User: The target is a DUF1987 domain-containing protein from a Bacteroidales bacterium.

Target sequence: MNNLFVDATSITPRVEFSKHENIFRIEGKSLPEDVKNFYLPLIQWFDQYKLDPNPTTNLFIDLEYFNTSSSKMILIILNKIRDIQKNGYQVLVIWSYPPHDVEIEESGEEFAELLNIPFQFISKS

Starting nanobody, numbered sequentially rather than by an antibody scheme: QVQLVESGGGLVQAGGSLRLSCTASGYIFDFDGWAWYRQAPGKERELVAAIFENGREEYADSVKGRFTISRDNTKNTVSLQMDSLKPEDTAVYYCNAVTFDDDLLDVIDFWGQGTQVTVSS

The two are predicted to dock like this:
Amino acid sequence: MNNLFVDATSITPRVEFSKHENIFRIEGKSLPEDVKNFYLPLIQWFDQYKLDPNPTTNLFIDLEYFNTSSSKMILIILNKIRDIQKNGYQVLVIWSYPPHDVEIEESGEEFAELLNIPFQFISKS
Amino acid sequence: QVQLVESGGGLVQAGGSLRLSCTASGYIFDFDGWAWYRQAPGKERELVAAIFENGREEYADSVKGRFTISRDNTKNTVSLQMDSLKPEDTAVYYCNAVTFDDDLLDVIDFWGQGTQVTVSS
């Protein structure tokens, strides 16, 4: 399965998905001008990956900021993680947030409750 | 019900060209993206080219400069012009169309049945 790598910009996050290296990371800022265009490749990558996933999948979400349209796309990706868990594989979402950013932390908590999948919350110092 | 139908596959000698076409019929969506995928025997399906609603195009590194994706929204058609074909381009090529569904919080993928492309040396 091919890797997906996207360089960060000032308005779009860095993305690194590798089945072979067991790396699943989205980090930076998410304010894409065309949110569907940016996130569609990420969603399609996970739709393929979930058909034969690794025994353990740790998804790192390390976003300093994201807008409402990005949050919908992130939720779609997290639903793919939930599908993996439902098929009997181990999953963990590692949700990092800036220190004192209550809104980013609360968004992660809301996703965790909605999806009922395991999260680990990390306040970045 | 949406159906995608591929055409234009076949046998071609190395260095030759083929043009694949895929037409959507049935209940027509305004798709958010179109793509061509290919699958060689014993290999995973891989992205070849994609074109999005905003006109942005993406290509696999192995086909850059040789393949061109295009779409015609008036005919609900996506095409793949394949030039300078190599034996390693031999695969079943699948048309894919995708739309977002806000109610399901997911994408809806539509797939064609595939068309065989064979490049002989």
């Amino acid at each position: 399965m091919n890797n997906l790598f996207v360089d960060a910009t000032s308005i779009t996050p860095r993305v690194e998905f590798s089945k072979h290296e067991n790396i699943f990371r989205i980090e930076g800022k998410s304010l894409p001008e065309d949110v569907k265009n940016f996130y569609l490749p990420l969603i399609q990558w996970f739709d393929q990956y979930k058909l034969d996933p690794n025994p353990t999948t740790n998804l790192f979400i390390d976003l300093e900021y994201f807008n409402t349209s990005s949050s919908k796309m992130i939720l779609i990706i997290l639903n793919k993680i939930r599908d993996i868990q439902k098929n009997g594989y181990q999953v963990l979402v590692i949700w990092s947030y800036p220190p004192h950013d209550v809104e980013i932390e609360e968004s992660g908590e809301e996703f965790a409750e909605l999806l009922n999948i395991p999260f680990q919350f990390i306040s970045k110092s | 019900q949406v159906q995608l139908v591929e055409s234009g596959g076949g046998l071609v000698q190395a260095g030759g060209s083929l043009r694949l076409s895929c037409t959507a019929s049935g209940y027509i969506f305004d798709f958010d993206g179109w793509a061509w995928y290919r699958q060689a025997p014993g290999k995973e399906r891989e992205l070849v080219a994609a074109i999005f609603e905003n006109g942005r195009e993406e290509y696999a590194d192995s086909v850059k400069g040789r393949f061109t994706i295009s779409r015609d929204n008036t005919k609900n058609t996506v095409s793949l012009q394949m030039d300078s074909l190599k034996p390693e381009d031999t695969a079943v090529y699948y048309c894919n169309a995708v739309t977002f569904d806000d109610d399901l919080l997911d994408v809806i993928d539509f797939w064609g049945q595939g068309t065989q492309v064979t490049v002989s040396s």

Reply: All structures and binding effects discussed here are predicted, not measured.

User: Should I expect proline in place of the binder's Phe52, glutamine in place of Glu58 and isoleucine in place of Leu105 to boost binding?

Reply: No, expect a decline. In the starting design, Phe52 in CDR2 rests on target Leu40 and Pro41, Glu58 grazes that proline, and Leu105 in CDR3 meets target Leu75. The variant has no reliable pose, so the cause is unclear. The starting design remains our reference.

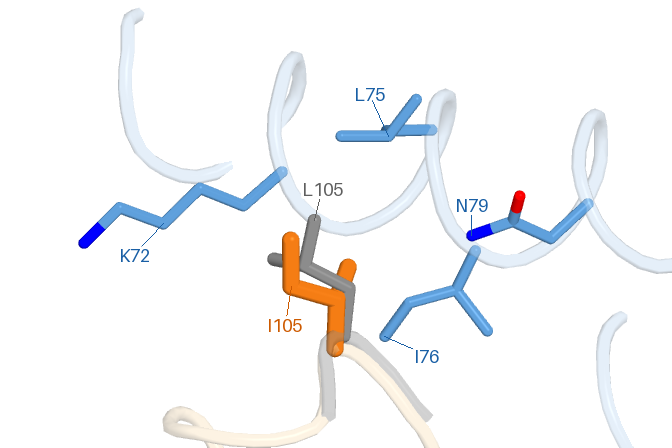
Isoleucine in place of Leu105, with the old side chain gray, the new one orange, and target Lys72, Leu75, Ile76 and Asn79 blue. Here and below, any dashes link polar atoms that lie close in one sampled model; only those that persist from model to model count as bonds in the text.

User: In what direction, if any, would leucine in place of Trp34 and tyrosine in place of Phe52 move binding?

Reply: Sharply upward, by prediction. Position 34 in CDR1 has no stable target contact either way, and tyrosine covers target Leu40 and Pro41 as phenylalanine does. An aromatic ring suits that nonpolar patch, but the contacts don't explain the gain. Both replacements enter the reference.

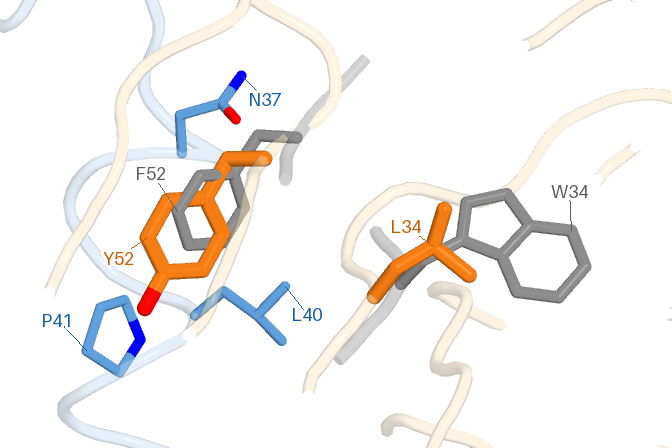
Tyrosine in place of Phe52 and leucine in place of Trp34, with target Asn37, Leu40 and Pro41.

User: Characterise the effect of glutamate in place of Tyr52 and proline in place of Val107.

Reply: Very unfavourable: predicted binding suffers badly, and no dependable pose emerges. Glutamate brings charge to where the ring covers target Leu40 and Pro41, while proline may distort CDR3 where valine meets target Ile43. Either could be responsible.

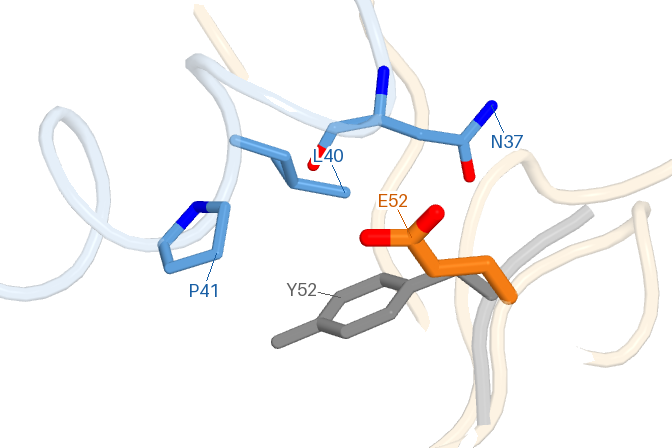
Glutamate in place of Tyr52, laid onto the reference pose beside target Asn37, Leu40 and Pro41.

User: If we put methionine in place of Gly33 and glutamate in place of Asp109, do we lose affinity?

Reply: Yes, predicted affinity falls steeply. In CDR1, methionine presses on target Leu40, which glycine only brushes, while glutamate in CDR3 keeps a negative charge near target Asp47. The binder gains a salt bridge to target Lys36, but its framework loses links to target Lys19 and Gln48, suggesting a shifted fit.

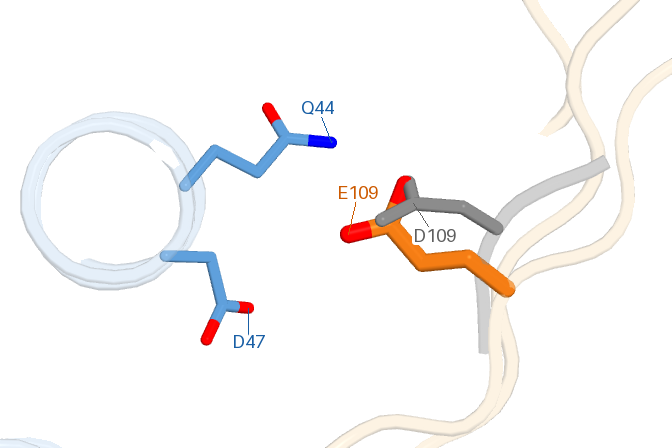
Glutamate in place of Asp109, with target Gln44 and Asp47.

User: Is the variant with leucine in place of Phe100 and valine in place of Leu105 a stronger binder?

Reply: No, it's predicted to be far weaker. Phe100 in CDR3 spans target Lys36, Leu40, Ile43, Met73 and Ile76, and leucine misses both isoleucines. Val105 retains the contacts with target Leu75 and Ile76, so an underfilled hydrophobic site at 100 is the likelier cause.

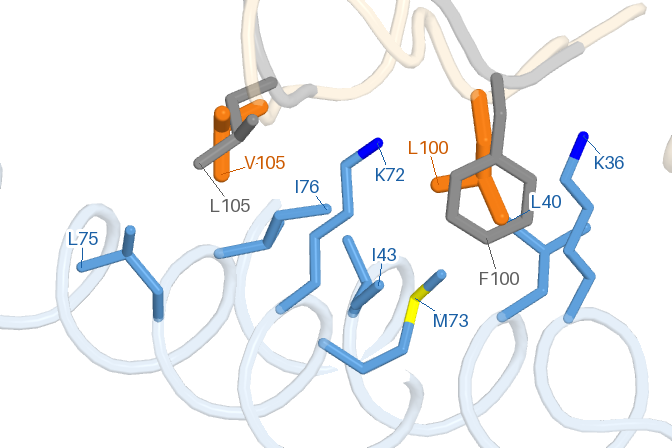
Leucine in place of Phe100 and valine in place of Leu105, with target residues including Leu40, Ile43, Leu75 and Ile76.

User: With asparagine in place of both Glu58 and Asp109, does the nanobody bind more tightly than the reference?

Reply: Yes, it is modelled to bind more tightly. Asn109 hydrogen-bonds to target Gln44 and removes a charge beside target Asp47, plausibly easing repulsion. Position 58 gives up only glancing contacts with target Leu4 and Pro41. Both replacements carry forward.

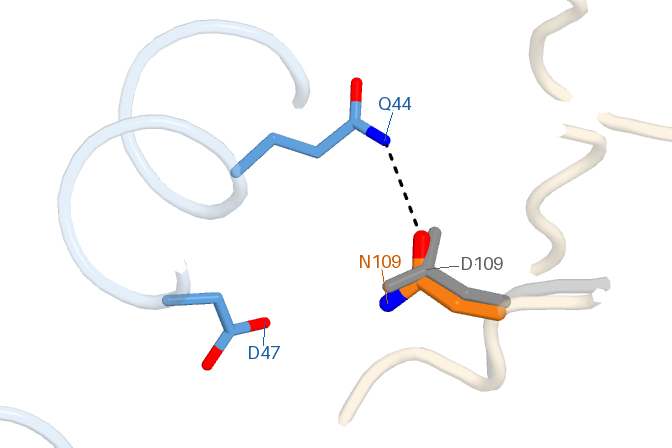
Asparagine in place of Asp109, with target Gln44 and Asp47.

User: Should I expect isoleucine in place of Glu57 to boost binding?

Reply: Yes, a boost is predicted. Neither side chain at this CDR2 position steadily touches the target, so contacts offer no explanation. Ile57 joins the reference.

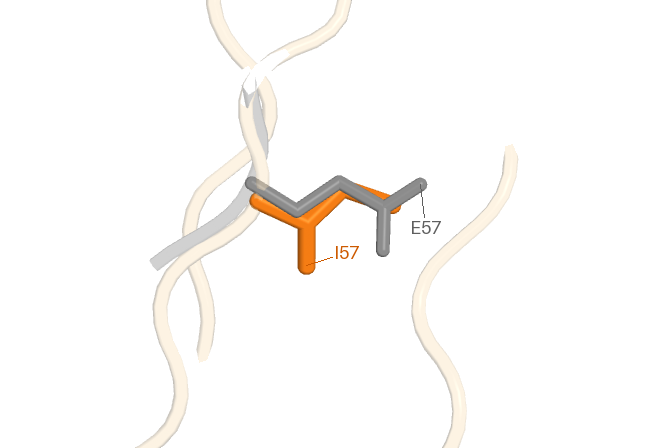
Isoleucine in place of Glu57, with no target residue close enough to draw.

User: Which way, if any, would isoleucine in place of both Thr99 and Leu104 move binding?

Reply: Downward, in the prediction. Neither CDR3 position engages the target before or after, but their neighbours change: Phe100 loses target Ile43 and Leu105 loses target Leu75, although Val107 gains target Leu40. The loop may settle differently.

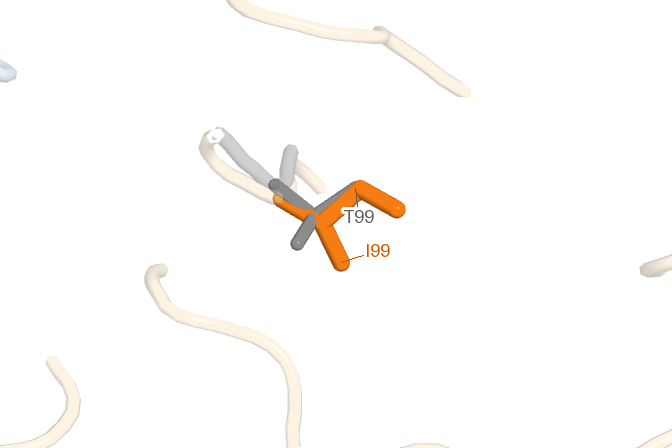
Isoleucine in place of Thr99, with no target residue in drawing range.

User: Characterise the effect of serine in place of Phe29 and isoleucine in place of Leu104.

Reply: Neutral: computed binding is about the same. Position 29 in CDR1 and position 104 make no lasting target contact in either form. The reference stands.

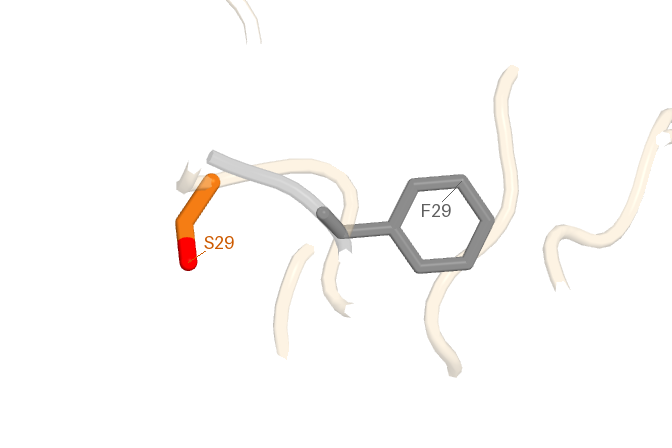
Serine in place of Phe29, with no target residue near enough to show.

User: With glutamine in place of Tyr52, arginine in place of Asn54 and tyrosine in place of Asp106, do we lose affinity?

Reply: Yes, expected affinity drops greatly. This round removes the ring on target Leu40 and Pro41, the CDR2 amide that hydrogen-bonds to target Asn37, and the CDR3 carboxylate paired with target Lys80. The variant cannot be placed reliably, and the three effects cannot be separated.

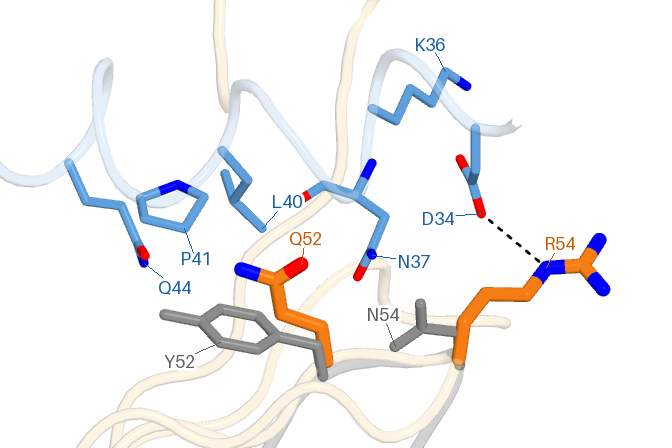
Glutamine in place of Tyr52 and arginine in place of Asn54, with target residues including Asn37, Leu40 and Pro41.

User: Does isoleucine in place of Leu104, alone, make a stronger binder?

Reply: No, it's predicted to bind about as well, and it isn't kept. Position 104 still has no steady contact, though binder Asn54 gains a hydrogen bond to target Asp34. This implicates Ile99, alone or in combination, in the earlier double-isoleucine decline.

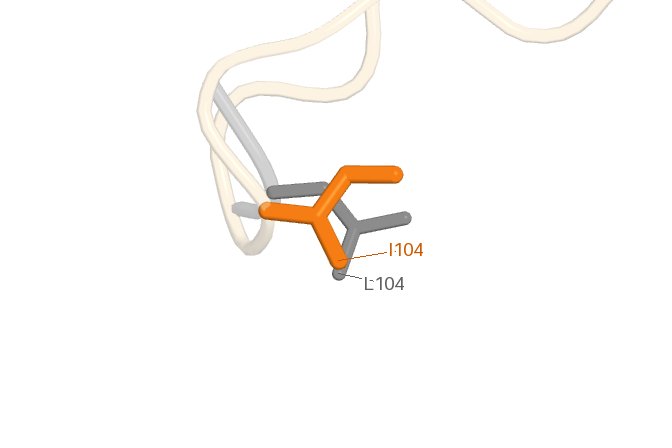
Isoleucine in place of Leu104, with no target residue close enough to draw.

User: With serine in place of both Phe29 and Glu53, and glycine in place of Val98, is binding tighter than the reference's?

Reply: Yes, modelled binding is tighter. Ser53 in CDR2 removes a negative charge near target Asp34, while position 29 stays out of contact. In CDR3, Gly98 gives up valine's packing against target Leu40 and Gln44, only skimming the latter, but binder Val107 now reaches target Leu40 and framework Tyr37 meets target Gln48. Less repulsion or closer seating could explain the gain. All three carry forward.

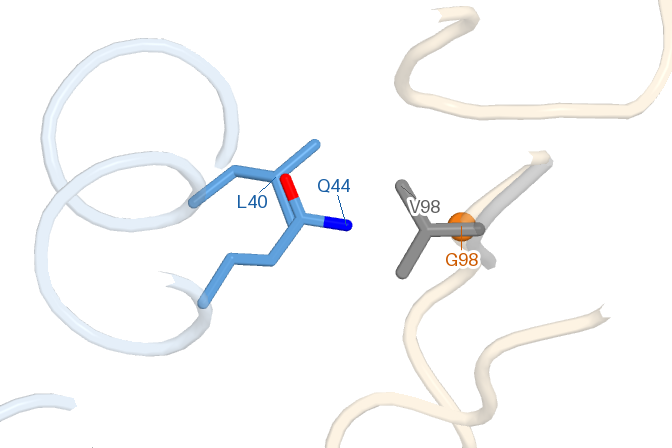
Glycine in place of Val98, with target Leu40 and Gln44.

User: Should I expect glutamate in place of Arg56 and tryptophan in place of Phe100 to boost binding?

Reply: No, expect a large decline. Tryptophan hydrogen-bonds to the backbone of target Lys36 but loses target Leu40, and binder Asn96 loses its bond to target Gln44. The larger ring may fit poorly, though position 56 in CDR2 also reverses charge and sheds faint contacts.

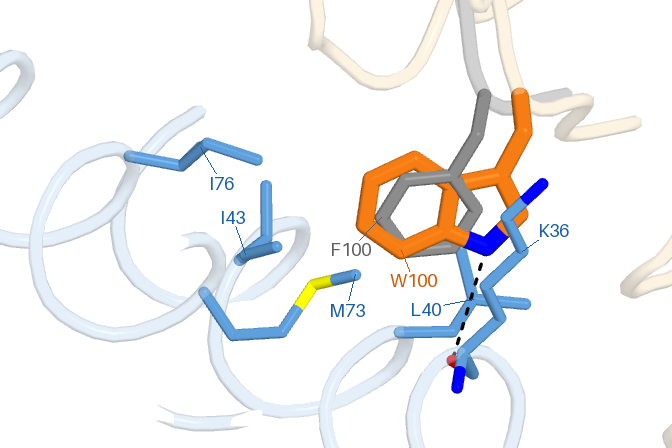
Tryptophan in place of Phe100, with target Lys36, Leu40, Ile43, Met73 and Ile76.

User: In what direction, if any, would histidine in place of Phe100 and glutamate in place of Asp106 move binding?

Reply: Far downward, by prediction, with no trustworthy pose. Histidine may be too polar for phenylalanine's hydrophobic site, and the longer glutamate may sit less well between target Lys80 and Asp47.

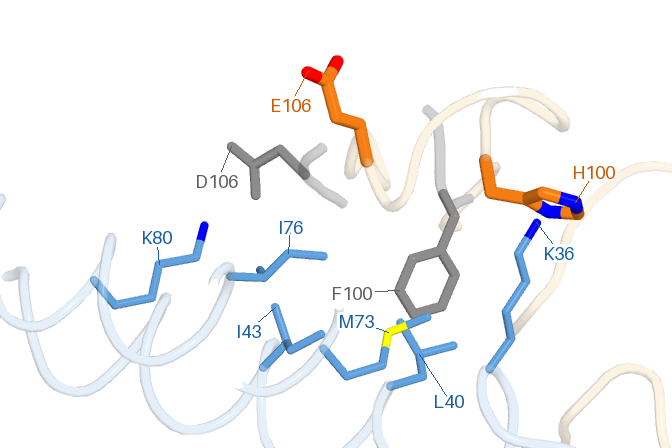
Histidine in place of Phe100 and glutamate in place of Asp106, laid onto the reference pose with target residues including Leu40, Ile43, Met73 and Lys80.

User: Characterise the effect of serine in place of Arg56 and valine in place of Leu105.

Reply: Neutral: predicted binding is essentially unaltered. Serine drops arginine's light contacts with target Asn37, Phe38 and Pro41. Valine loses target Leu75 and only grazes target Ile76, so leucine's fuller packing seems dispensable. Neither is kept.

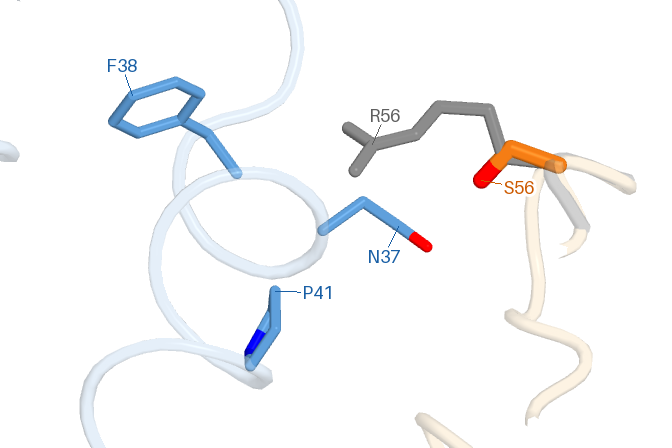
Serine in place of Arg56, with target Asn37, Phe38 and Pro41.

User: If we put serine in place of Arg56 and threonine in place of Gly98, do we lose affinity?

Reply: Yes, computed affinity falls sharply. Ser56 again makes no steady contact and is tolerated in the previous round, so suspicion falls on threonine. It touches target Leu40 and hydrogen-bonds to target Gln44, and CDR2 gains hydrogen bonds too. However, binder Asn96 loses its bond to target Gln44 and framework Glu46 loses target Asn2. Added bulk may reseat the binder unfavourably.

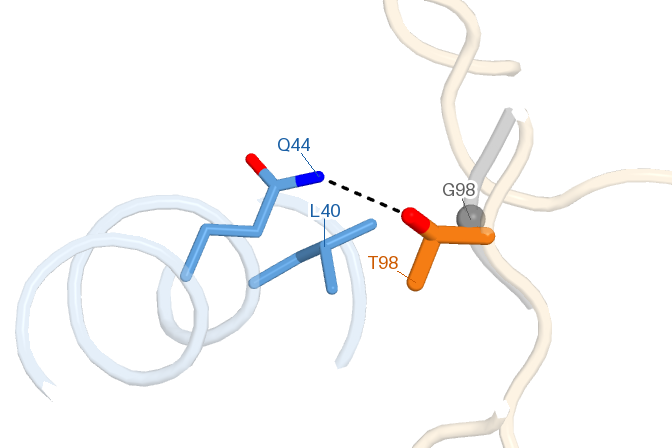
Threonine in place of Gly98, with target Leu40 and Gln44.

User: Is the variant with phenylalanine in place of Tyr52 and serine in place of Asp106 a stronger binder?

Reply: No, it's expected to be much weaker. Phenylalanine still covers target Leu40 and Pro41, while serine trades the salt bridge with target Lys80 for a hydrogen bond. The lost charge pairing, tyrosine's missing hydroxyl, or both may matter.

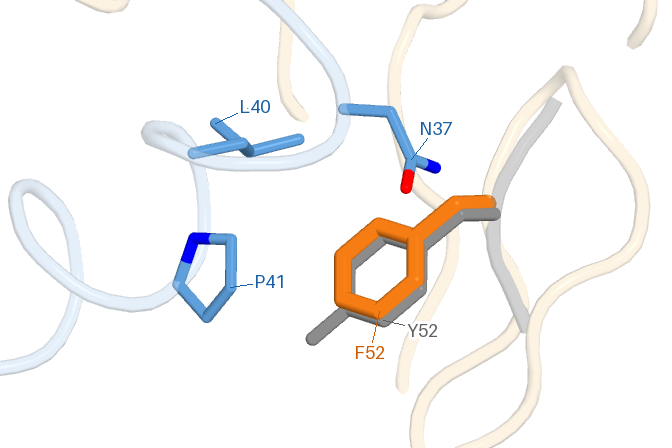
Phenylalanine in place of Tyr52, with target Asn37, Leu40 and Pro41.

User: Which design is best overall, and what does this target want?

Reply: The best carries Ser29, Leu34, Tyr52, Ser53, Ile57, Asn58, Gly98 and Asn109. It is predicted to bind far better than the start, with a confidently modelled interface.

Final sequence: QVQLVESGGGLVQAGGSLRLSCTASGYISDFDGLAWYRQAPGKERELVAAIYSNGRINYADSVKGRFTISRDNTKNTVSLQMDSLKPEDTAVYYCNAGTFDDDLLDVINFWGQGTQVTVSS

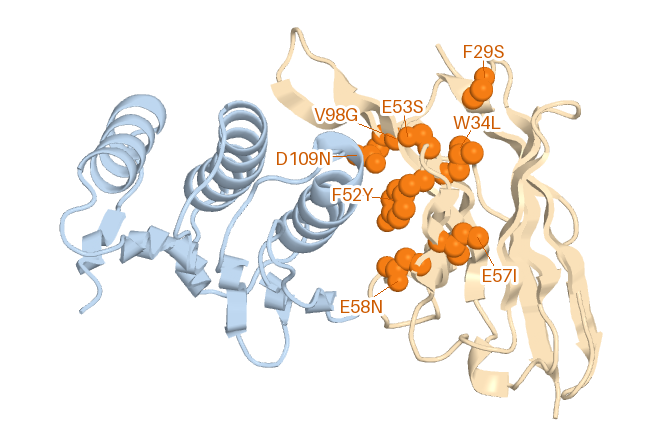
The final complex, with the target pale blue, the binder pale orange and side chains that differ from the start as orange spheres.

The predictions favour aromatic rings on the target's hydrophobic helical surface: binder Phe100 against target Leu40, Ile43, Met73 and Ile76, and binder Tyr52 over target Leu40 and Pro41, with binder Val107 adding nonpolar packing. Around these, they favour aspartate at 106 for target Lys80, neutral side chains at 53 and 109 near target Asp34 and Asp47, and glycine at 98. Isoleucine at 57 helps without any steady contact.

They disfavour smaller, larger or more polar residues at binder position 100, losing the ring at 52, replacing Asp106, and threonine at 98. Most of these preferences are inferred from combined replacements, so each position's share remains uncertain.